The starting design is a 118-residue nanobody that sits across the strands of its target, a DUF5666 domain-containing protein from Chloroflexota. The structures and outcomes described here are a model's predictions, unverified by experiment.

Target sequence: MALILFQFAVLSCAKAMTDSDLGIDRGLVSEVSALSLTTVNWFEIEAEAGTVIRFRAEGSLGEFTPSHLRQHMITGEPVLVSFVIRKGEKIAIEVEDSSLP

Starting nanobody: QVQLQESGGGLVQAGGSLRLSCAASGYTPSIHIVGWYRQAPGKEREFVAAIFSRGTTVYADSVKGRFTISRDNAKNTVYLQMNSLKPEDTAVYYCAALRLGYRPSLYWGQGTQVTVSS

Predicted starting complex, target first:
């Protein structure tokens, strides 16, 4: 079992802060809920160490329709999810293929 | 390493406008998200707006319709245009950048004060 603790890094020119509402998660799509053929309600990814992360969508995710996300489930190709936290929930804003950084 | 410098804060009358700038310097090729946060005395820091790598913008409900976030990639600068300012907008405004790379990294600016008087 591995517990990953966030570490402070103090830099001479900038501070890294632990309380950000913005984030990026990478993982394998594991569940998809759709509102329509083109509109995602929520979806989940399985990140490293097997952690399941749920995202809600509050608008279009561009080419990442429910069927496109389900394709990622089948192919096992990971996604990169950029999100904002609102009221304790991760709201997916952009999704993209998780190719090389 | 990335350094962020906010500017454009100051004192303004209610109903007025200000434009904040967040200039990024250093190694910036993979800045993926830039956001603005604010913190008023005695309150928790709150999200204001963000611009994402593909240009999607997101706003807090309290500023939607009054604030506009934009980006000038040639200058590595993100702007927050603040219109119809209210005394409730008084706060220190912070820029934050999330850099995507082998190890994603979060960077914060030092903050710039915005004061809206009646």

Numbering runs sequentially along each chain, not by an antibody scheme. The binder's Ile33, Leu98 and Leu100, from loops CDR1 and CDR3, cover a hydrophobic patch formed by the target's Leu22, Gly23, Ile24 and Leu80. CDR2 lies against target Ile93 and hydrogen-bonds to target Glu94, while binder His32 reaches target Glu96. Each trial mutates the parent, the best design so far.

## Trial 1: Tyr59, Leu98, Gly101

The binder gets tryptophan in place of Tyr59, glutamate in place of Leu98 and alanine in place of Gly101. Leu98 rests on target Gly23 and Ile24; the other two only graze the target. Predicted binding worsens sharply. Glu98 keeps Ile24 but loses Gly23. A charge on this greasy patch is a plausible cost, though the mutations are not tested separately.

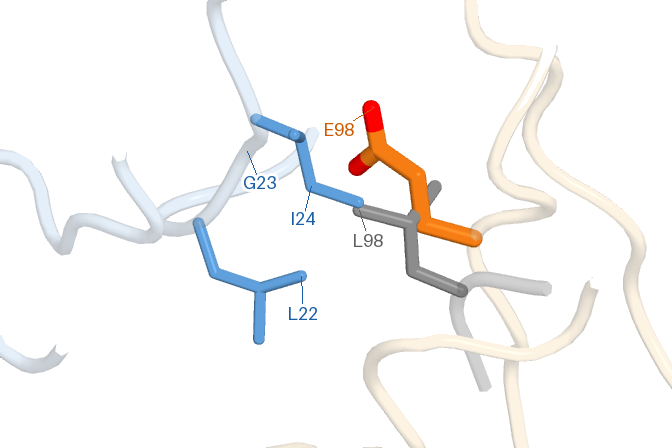
Glutamate in place of Leu98 beside target Leu22, Gly23 and Ile24, with the old side chain gray, the new one orange and target residues blue. Here and below, any dashes link polar atoms that lie close in one sampled model; the description keeps to bonds found in a majority of the models.

## Trial 2: Ile33

This trial puts glutamine in place of Ile33, which nestles against target Leu22 and Ile24. Per the model, that probably lowers affinity a great deal. Gln33 hydrogen-bonds to target Ser82 and the backbone of Gly23, but abandons the hydrophobic packing. Polar groups already bond well with water, so the new bonds likely fail to repay that loss.

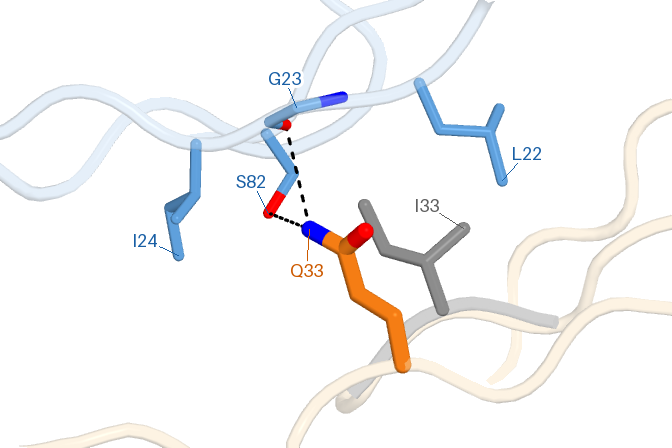
Glutamine in place of Ile33, with target Leu22, Gly23, Ile24 and Ser82.

## Trial 3: Leu98, Gly101, Tyr102

Next come tyrosine in place of Leu98, leucine in place of Gly101 and arginine in place of Tyr102. Leu98 covers target Gly23 and Ile24, while the others brush target Pro101. With these introduced, the predicted verdict is impairment. Tyr98 moves off Ile24 onto Leu22, bonding to its backbone, and binder Ile33 loses Leu22. The larger ring may crowd its neighbour.

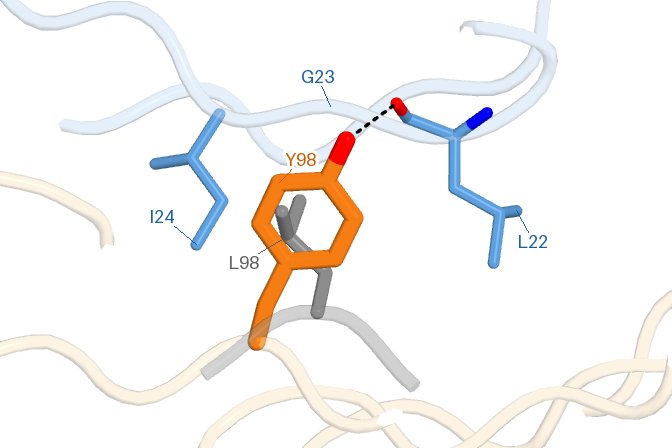
Tyrosine in place of Leu98, with target Leu22, Gly23 and Ile24.

## Trial 4: Ile33, Ser53, Arg54

The mutations are leucine in place of Ile33, methionine in place of Ser53 and asparagine in place of Arg54. Ile33 touches target Leu22 and Ile24; the other two bond to target Glu94. Put simply, this binder is expected to stick far less tightly. The model cannot place it reliably, perhaps because both main contact areas change at once.

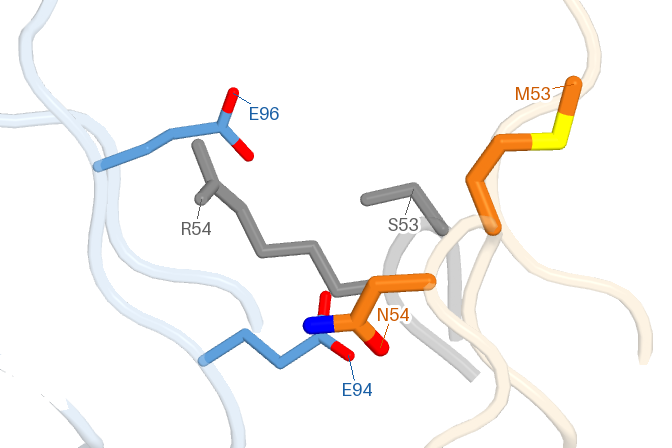
Asparagine in place of Arg54 and methionine in place of Ser53, overlaid on the parent's pose near target Glu94 and Glu96.

## Trial 5: His32, Ile33, Gly101

Here we have asparagine in place of His32, tyrosine in place of Ile33 and leucine in place of Gly101. His32 contacts target Ile24 and Glu96, Ile33 covers Leu22 and Ile24, and Gly101 is peripheral. Predicted binding strength seems far lower than the parent's. No dependable pose emerges; tyrosine may be too bulky for isoleucine's space.

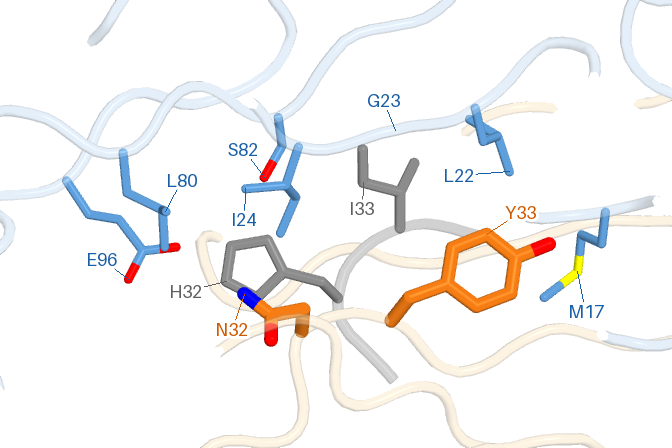
Tyrosine in place of Ile33 and asparagine in place of His32, near target Leu22, Ile24 and Glu96.

## Trial 6: Phe52, Val58, Tyr107

This variant has histidine in place of Phe52, glutamine in place of Val58 and tryptophan in place of Tyr107. Phe52 spans target Ser82, Phe83, Ile93 and Glu94, Val58 meets Ile93, and Tyr107 has no lasting contact. The computed verdict is a severely impaired binder. Its placement is uncertain, but making both partners of Ile93 more polar could be responsible.

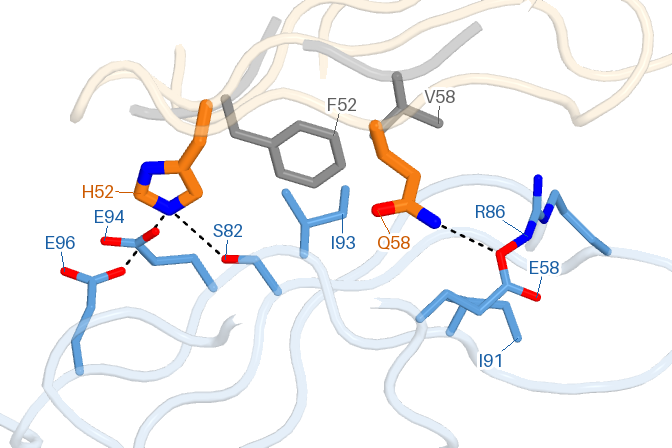
Histidine in place of Phe52 and glutamine in place of Val58, near target Ser82, Ile93 and Glu94.

## Trial 7: His32, Gly55, Tyr59

The binder takes leucine in place of His32, phenylalanine in place of Gly55 and alanine in place of Tyr59. His32 contacts target Ile24 and Glu96; Gly55 skims target Glu94, and Tyr59 skims Arg86. Modelled binding worsens greatly, with no trustworthy pose. Leucine cannot hydrogen-bond to Glu96, and replacing glycine may strain the CDR2 turn.

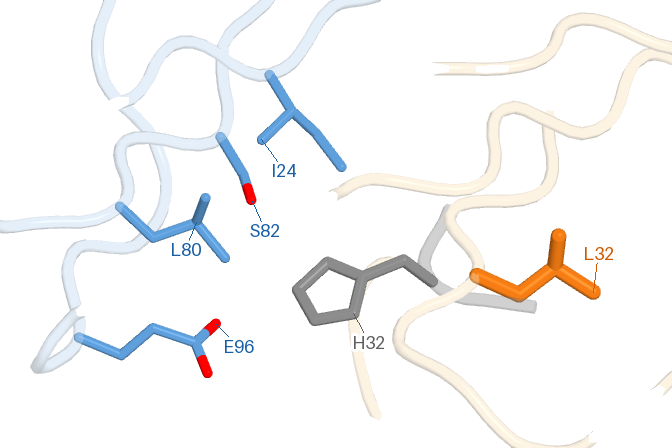
Leucine in place of His32, overlaid on the parent's pose near target Ile24 and Glu96.

## Trial 8: Phe52, Tyr59, Leu106

This time it is leucine in place of Phe52, asparagine in place of Tyr59 and glycine in place of Leu106. Only Phe52 has substantial contacts, from target Ser82 across to Glu94. Per the model, affinity probably falls steeply. The pose is unresolved, as in trial 6, hinting that the broad phenyl ring is hard to replace.

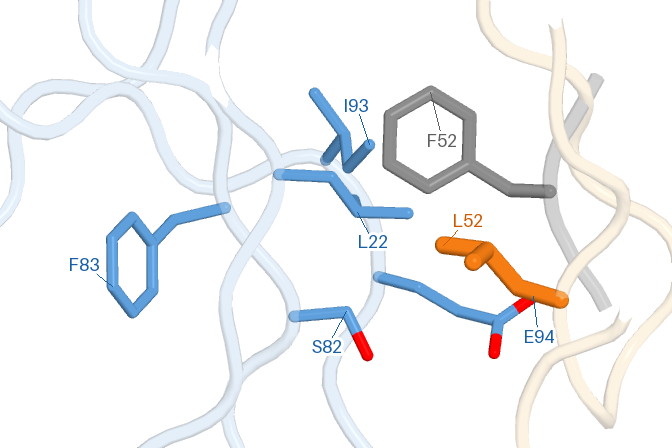
Leucine in place of Phe52, near target Ser82, Phe83, Ile93 and Glu94.

## Trial 9: Ile33, Ser53, Leu100

We try threonine in place of Ile33, isoleucine in place of Ser53 and phenylalanine in place of Leu100. These sit respectively on target Leu22 and Ile24, on Glu94, and on Ile24 and Leu80. The forecast for binding is impairment. Ile53 keeps its backbone bond, Thr33 makes only glancing contacts, and Phe100 trades Ile24 for the target's own Leu100. Uncovering Ile24 may be the cost.

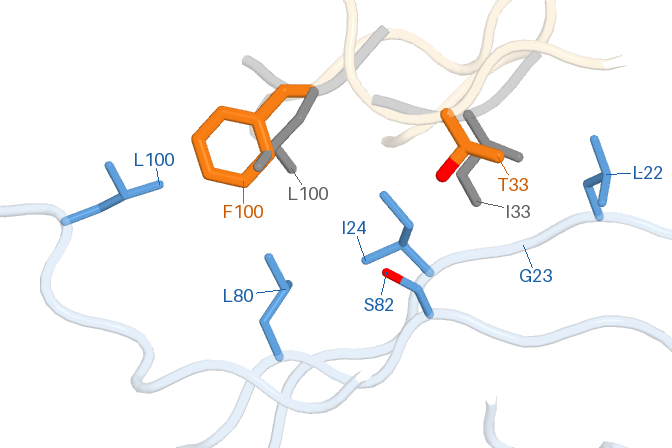
Phenylalanine in place of binder Leu100 and threonine in place of Ile33, with target Leu22, Ile24, Leu80 and Leu100.

## Trial 10: Gly101

The lone mutation is methionine in place of Gly101, which just brushes target Pro101. Put simply, the binder is predicted to stick about as before. The pose shifts, but Met101 finds no steady partner, so its hydrophobic surface probably goes unused. The parent stays.

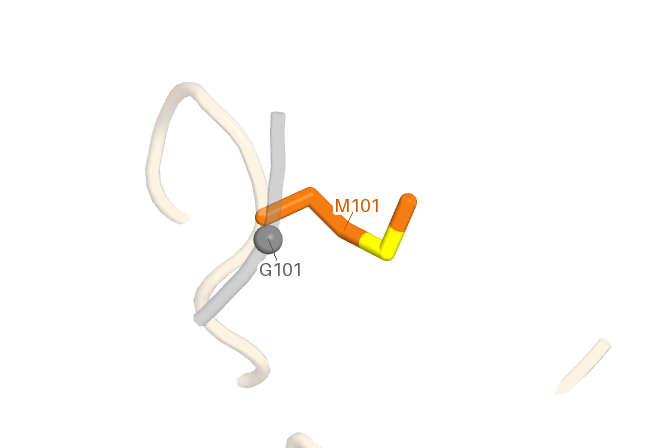
Methionine in place of Gly101, with the parent overlaid on the new pose and no target residue close enough to draw.

## Trial 11: Ile33, Leu98, Leu100

This variant carries valine in place of Ile33, valine in place of Leu98 and lysine in place of Leu100, all of which touch target Ile24. Its computed binding strength seems lower than the parent's. Lys100 still lies along Ile24 and Leu80, but both valines meet Leu22 and miss Ile24. They may be too short to cover the patch.

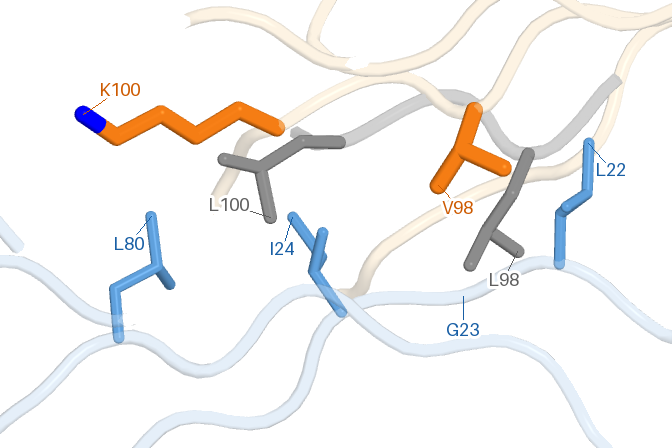
Valine in place of Leu98 and lysine in place of Leu100, with target Leu22, Gly23, Ile24 and Leu80.

## Trial 12: Ser53

Now comes alanine in place of Ser53, whose backbone and hydroxyl both bond to target Glu94. The model's verdict is an improved binder, which becomes the parent. Ala53 keeps the backbone bond, so the hydroxyl appears dispensable. Binder Phe47 gains target Leu22, but it does so in losing variants too, and the contacts leave the gain unexplained.

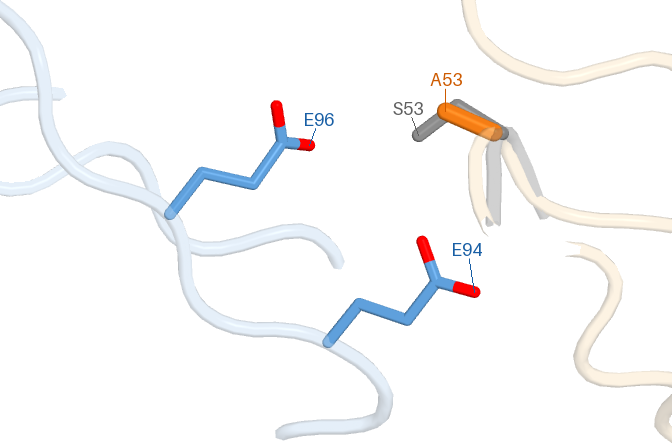
Alanine in place of Ser53, with target Glu94 and Glu96.

## Trial 13: Arg54, Leu100, Gly101

The mutations are leucine in place of Arg54, alanine in place of Leu100 and aspartate in place of Gly101. Arg54 lies against target Glu94, Leu100 covers Ile24 and Leu80, and Gly101 now grazes Arg26. Predicted binding improves, and all three carry forward. Leu54 keeps the backbone bond to Glu94 and adds packing against Glu96, while Ala100 touches the target only lightly. Asp101 may complement nearby Arg26 in charge, though no mutation can be singled out.

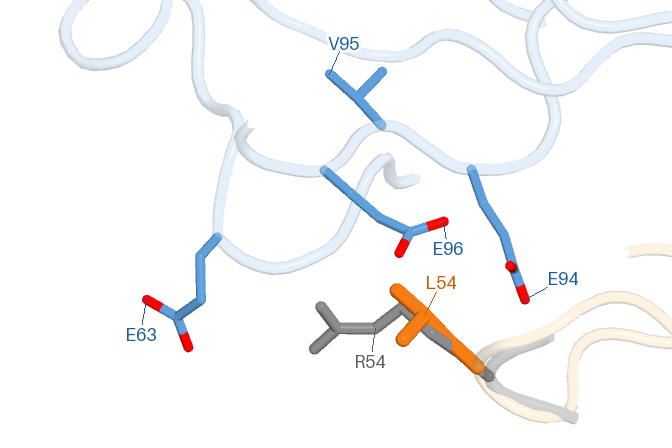
Leucine in place of Arg54, with target Glu94, Val95 and Glu96.

## Trial 14: His32, Arg99, Ser105

Next are arginine in place of His32, threonine in place of Arg99 and aspartate in place of Ser105. His32 contacts target Ile24 and Glu96, Arg99 skims Ile24, and Ser105 has no steady partner. Per the model, affinity probably stays level, so the parent remains. Arg32 forms a salt bridge with Glu96 and reaches Leu80; either this adds little or the other mutations offset it.

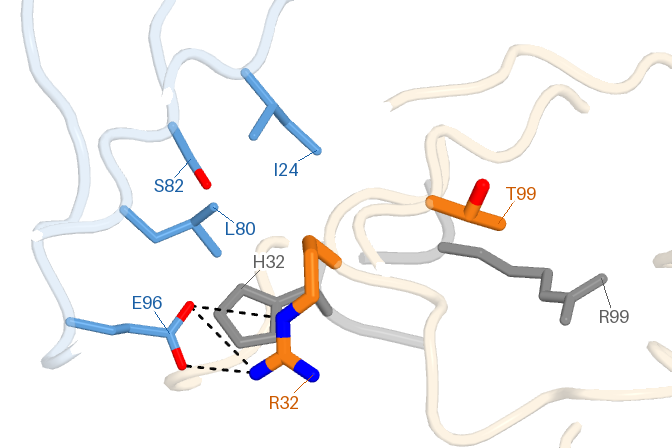
Arginine in place of His32 and threonine in place of Arg99, with target Ile24, Leu80 and Glu96.

## Trial 15: Thr56, Tyr102, Pro104

The binder gets isoleucine in place of Thr56, valine in place of Tyr102 and glutamate in place of Pro104. Thr56 touches target Ile93 and bonds to Glu94, Tyr102 now bonds to target Glu48, and Pro104 grazes Ile24. The predicted result is impaired binding. Ile56 keeps its packing and backbone bond but has no hydroxyl, while Val102 and Glu104 lack steady contacts. Losing the Glu48 bond or putting charge near Ile24 could contribute.

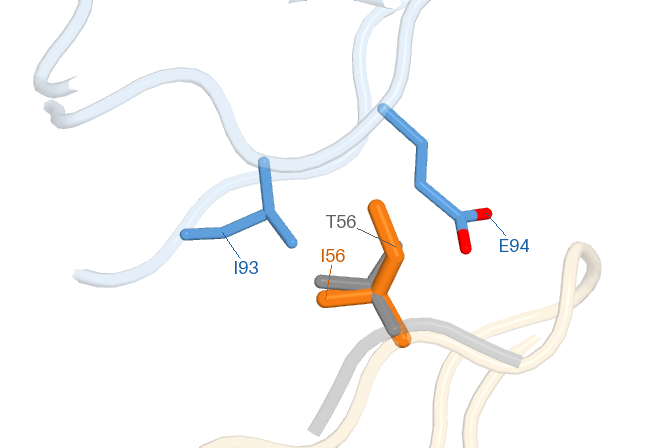
Isoleucine in place of Thr56, with target Ile93 and Glu94.

## Trial 16: His32, Thr56, Pro104

This trial combines arginine in place of His32, serine in place of Thr56 and isoleucine in place of Pro104. His32 contacts target Ile24 and Glu96, Thr56 contacts Ile93 and Glu94, and Pro104 grazes Ile24. Put simply, the binder is expected to stick more tightly, and it becomes the parent. Arg32 salt-bridges Glu96, Ser56 retains the bonds to Glu94, and Ile104 settles onto Ile24. Since arginine brings no net gain in trial 14, fuller coverage of Ile24 may matter.

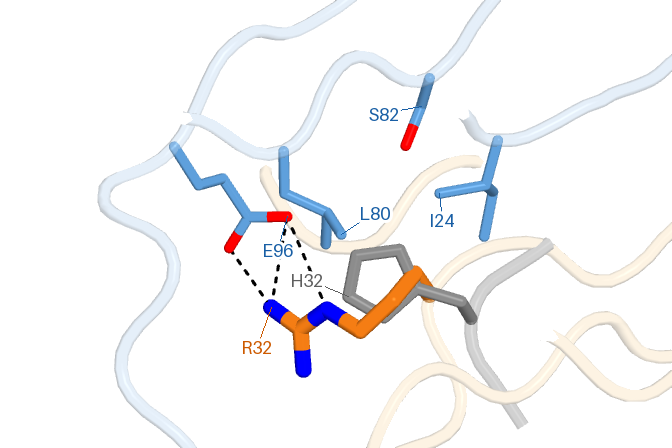
Arginine in place of His32, with target Ile24, Leu80, Ser82 and Glu96.

## Trial 17: Arg32

Here the mutation is serine in place of Arg32, which lies on target Ile24 and pairs with Glu96. Modelled binding strength seems lower than the parent's. Ser32 loses the salt bridge and scarcely reaches Ile24. The position appears to need both reach and a polar tip, which histidine and arginine each supply.

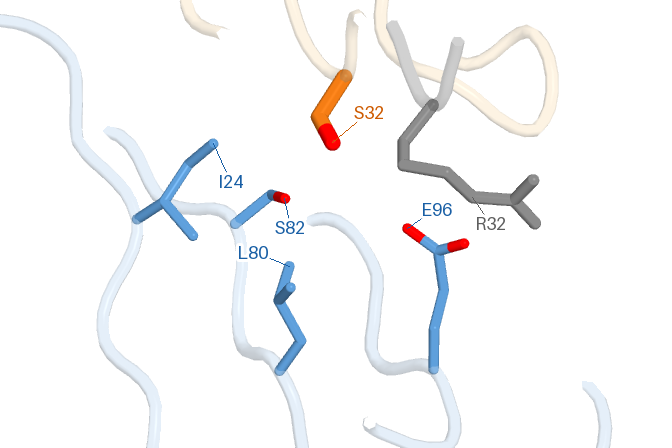
Serine in place of Arg32, with target Ile24 and Glu96.

## Trial 18: Ala100

We try isoleucine in place of Ala100, which now fits against target Ile24 and Leu80. The computed verdict is an impaired binder. Ile100 touches target Arg26 and Leu80, but both it and binder Leu98 lose Ile24. The branched side chain probably disturbs how the loop sits on the patch.

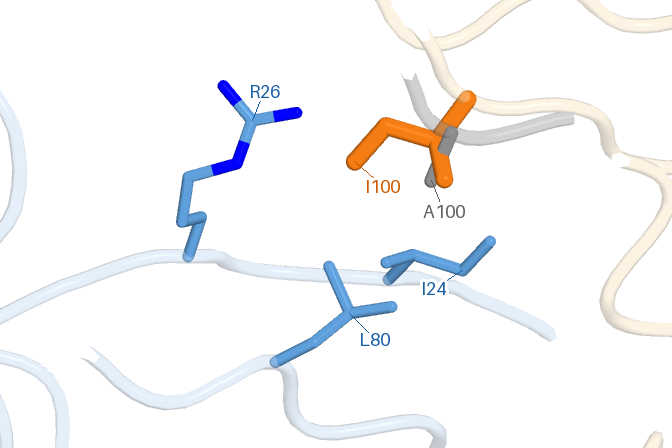
Isoleucine in place of Ala100, with target Ile24, Arg26 and Leu80.

## Trial 19: Ser56

This variant has glutamine in place of Ser56, which bonds to target Glu94 through backbone and hydroxyl. Predicted binding holds, and the parent stays. Gln56 loses the side-chain bond, keeps the backbone bond and adds packing on target Ile93. The hydroxyl thus seems optional, making it a doubtful culprit in trial 15.

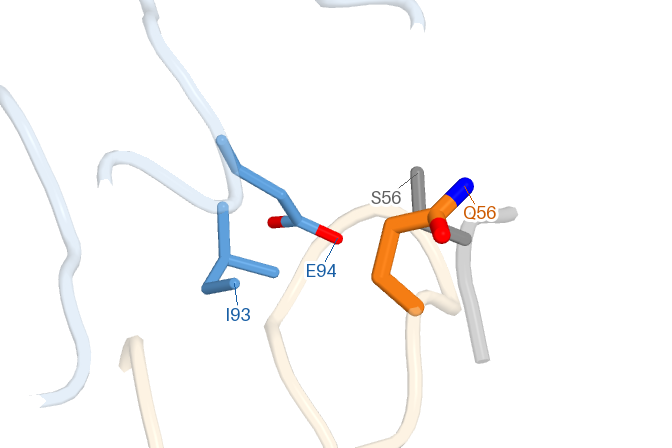
Glutamine in place of Ser56, with target Ile93 and Glu94.

## What this target wants

The best design comes from trial 16, with a confidently modelled interface and predicted binding far better than at the start. Its new residues are Arg32, Ala53, Leu54, Ser56, Ala100, Asp101 and Ile104.

Final nanobody: QVQLQESGGGLVQAGGSLRLSCAASGYTPSIRIVGWYRQAPGKEREFVAAIFALGSTVYADSVKGRFTISRDNAKNTVYLQMNSLKPEDTAVYYCAALRADYRISLYWGQGTQVTVSS

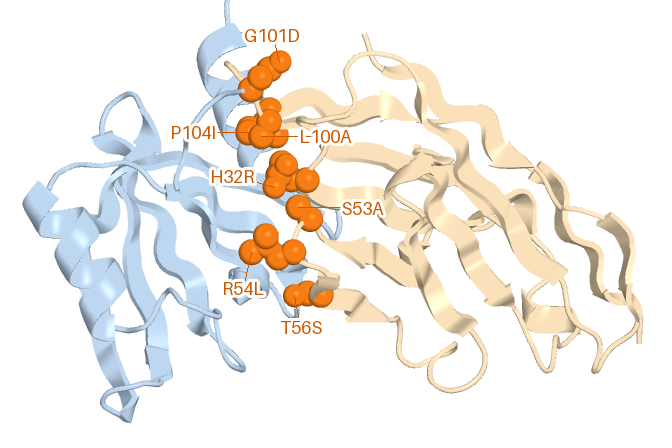
The whole final complex, with the target pale blue, the binder pale orange and side chains that differ from the start as orange spheres.

The predictions favor close hydrophobic coverage of target Leu22 and Ile24, supplied by the binder's Ile33, Leu98 and Ile104, with a small alanine at 100. At binder position 32 they favor a side chain that lies on target Ile24 and offers a positive or hydrogen-bonding tip to Glu96.

Around target Glu94, they favor backbone hydrogen bonds from binder residues 53 to 56, with alanine at 53 and some latitude at 56. Binder Phe52 and Val58 look worth keeping against target Ile93, although they are only ever changed alongside other residues.

The clearest things to avoid, judging by single mutations, are glutamine at 33, serine at 32 and isoleucine at 100. Each pulls a side chain away from target Ile24, and in these predictions the contacts gained elsewhere do not make up for it.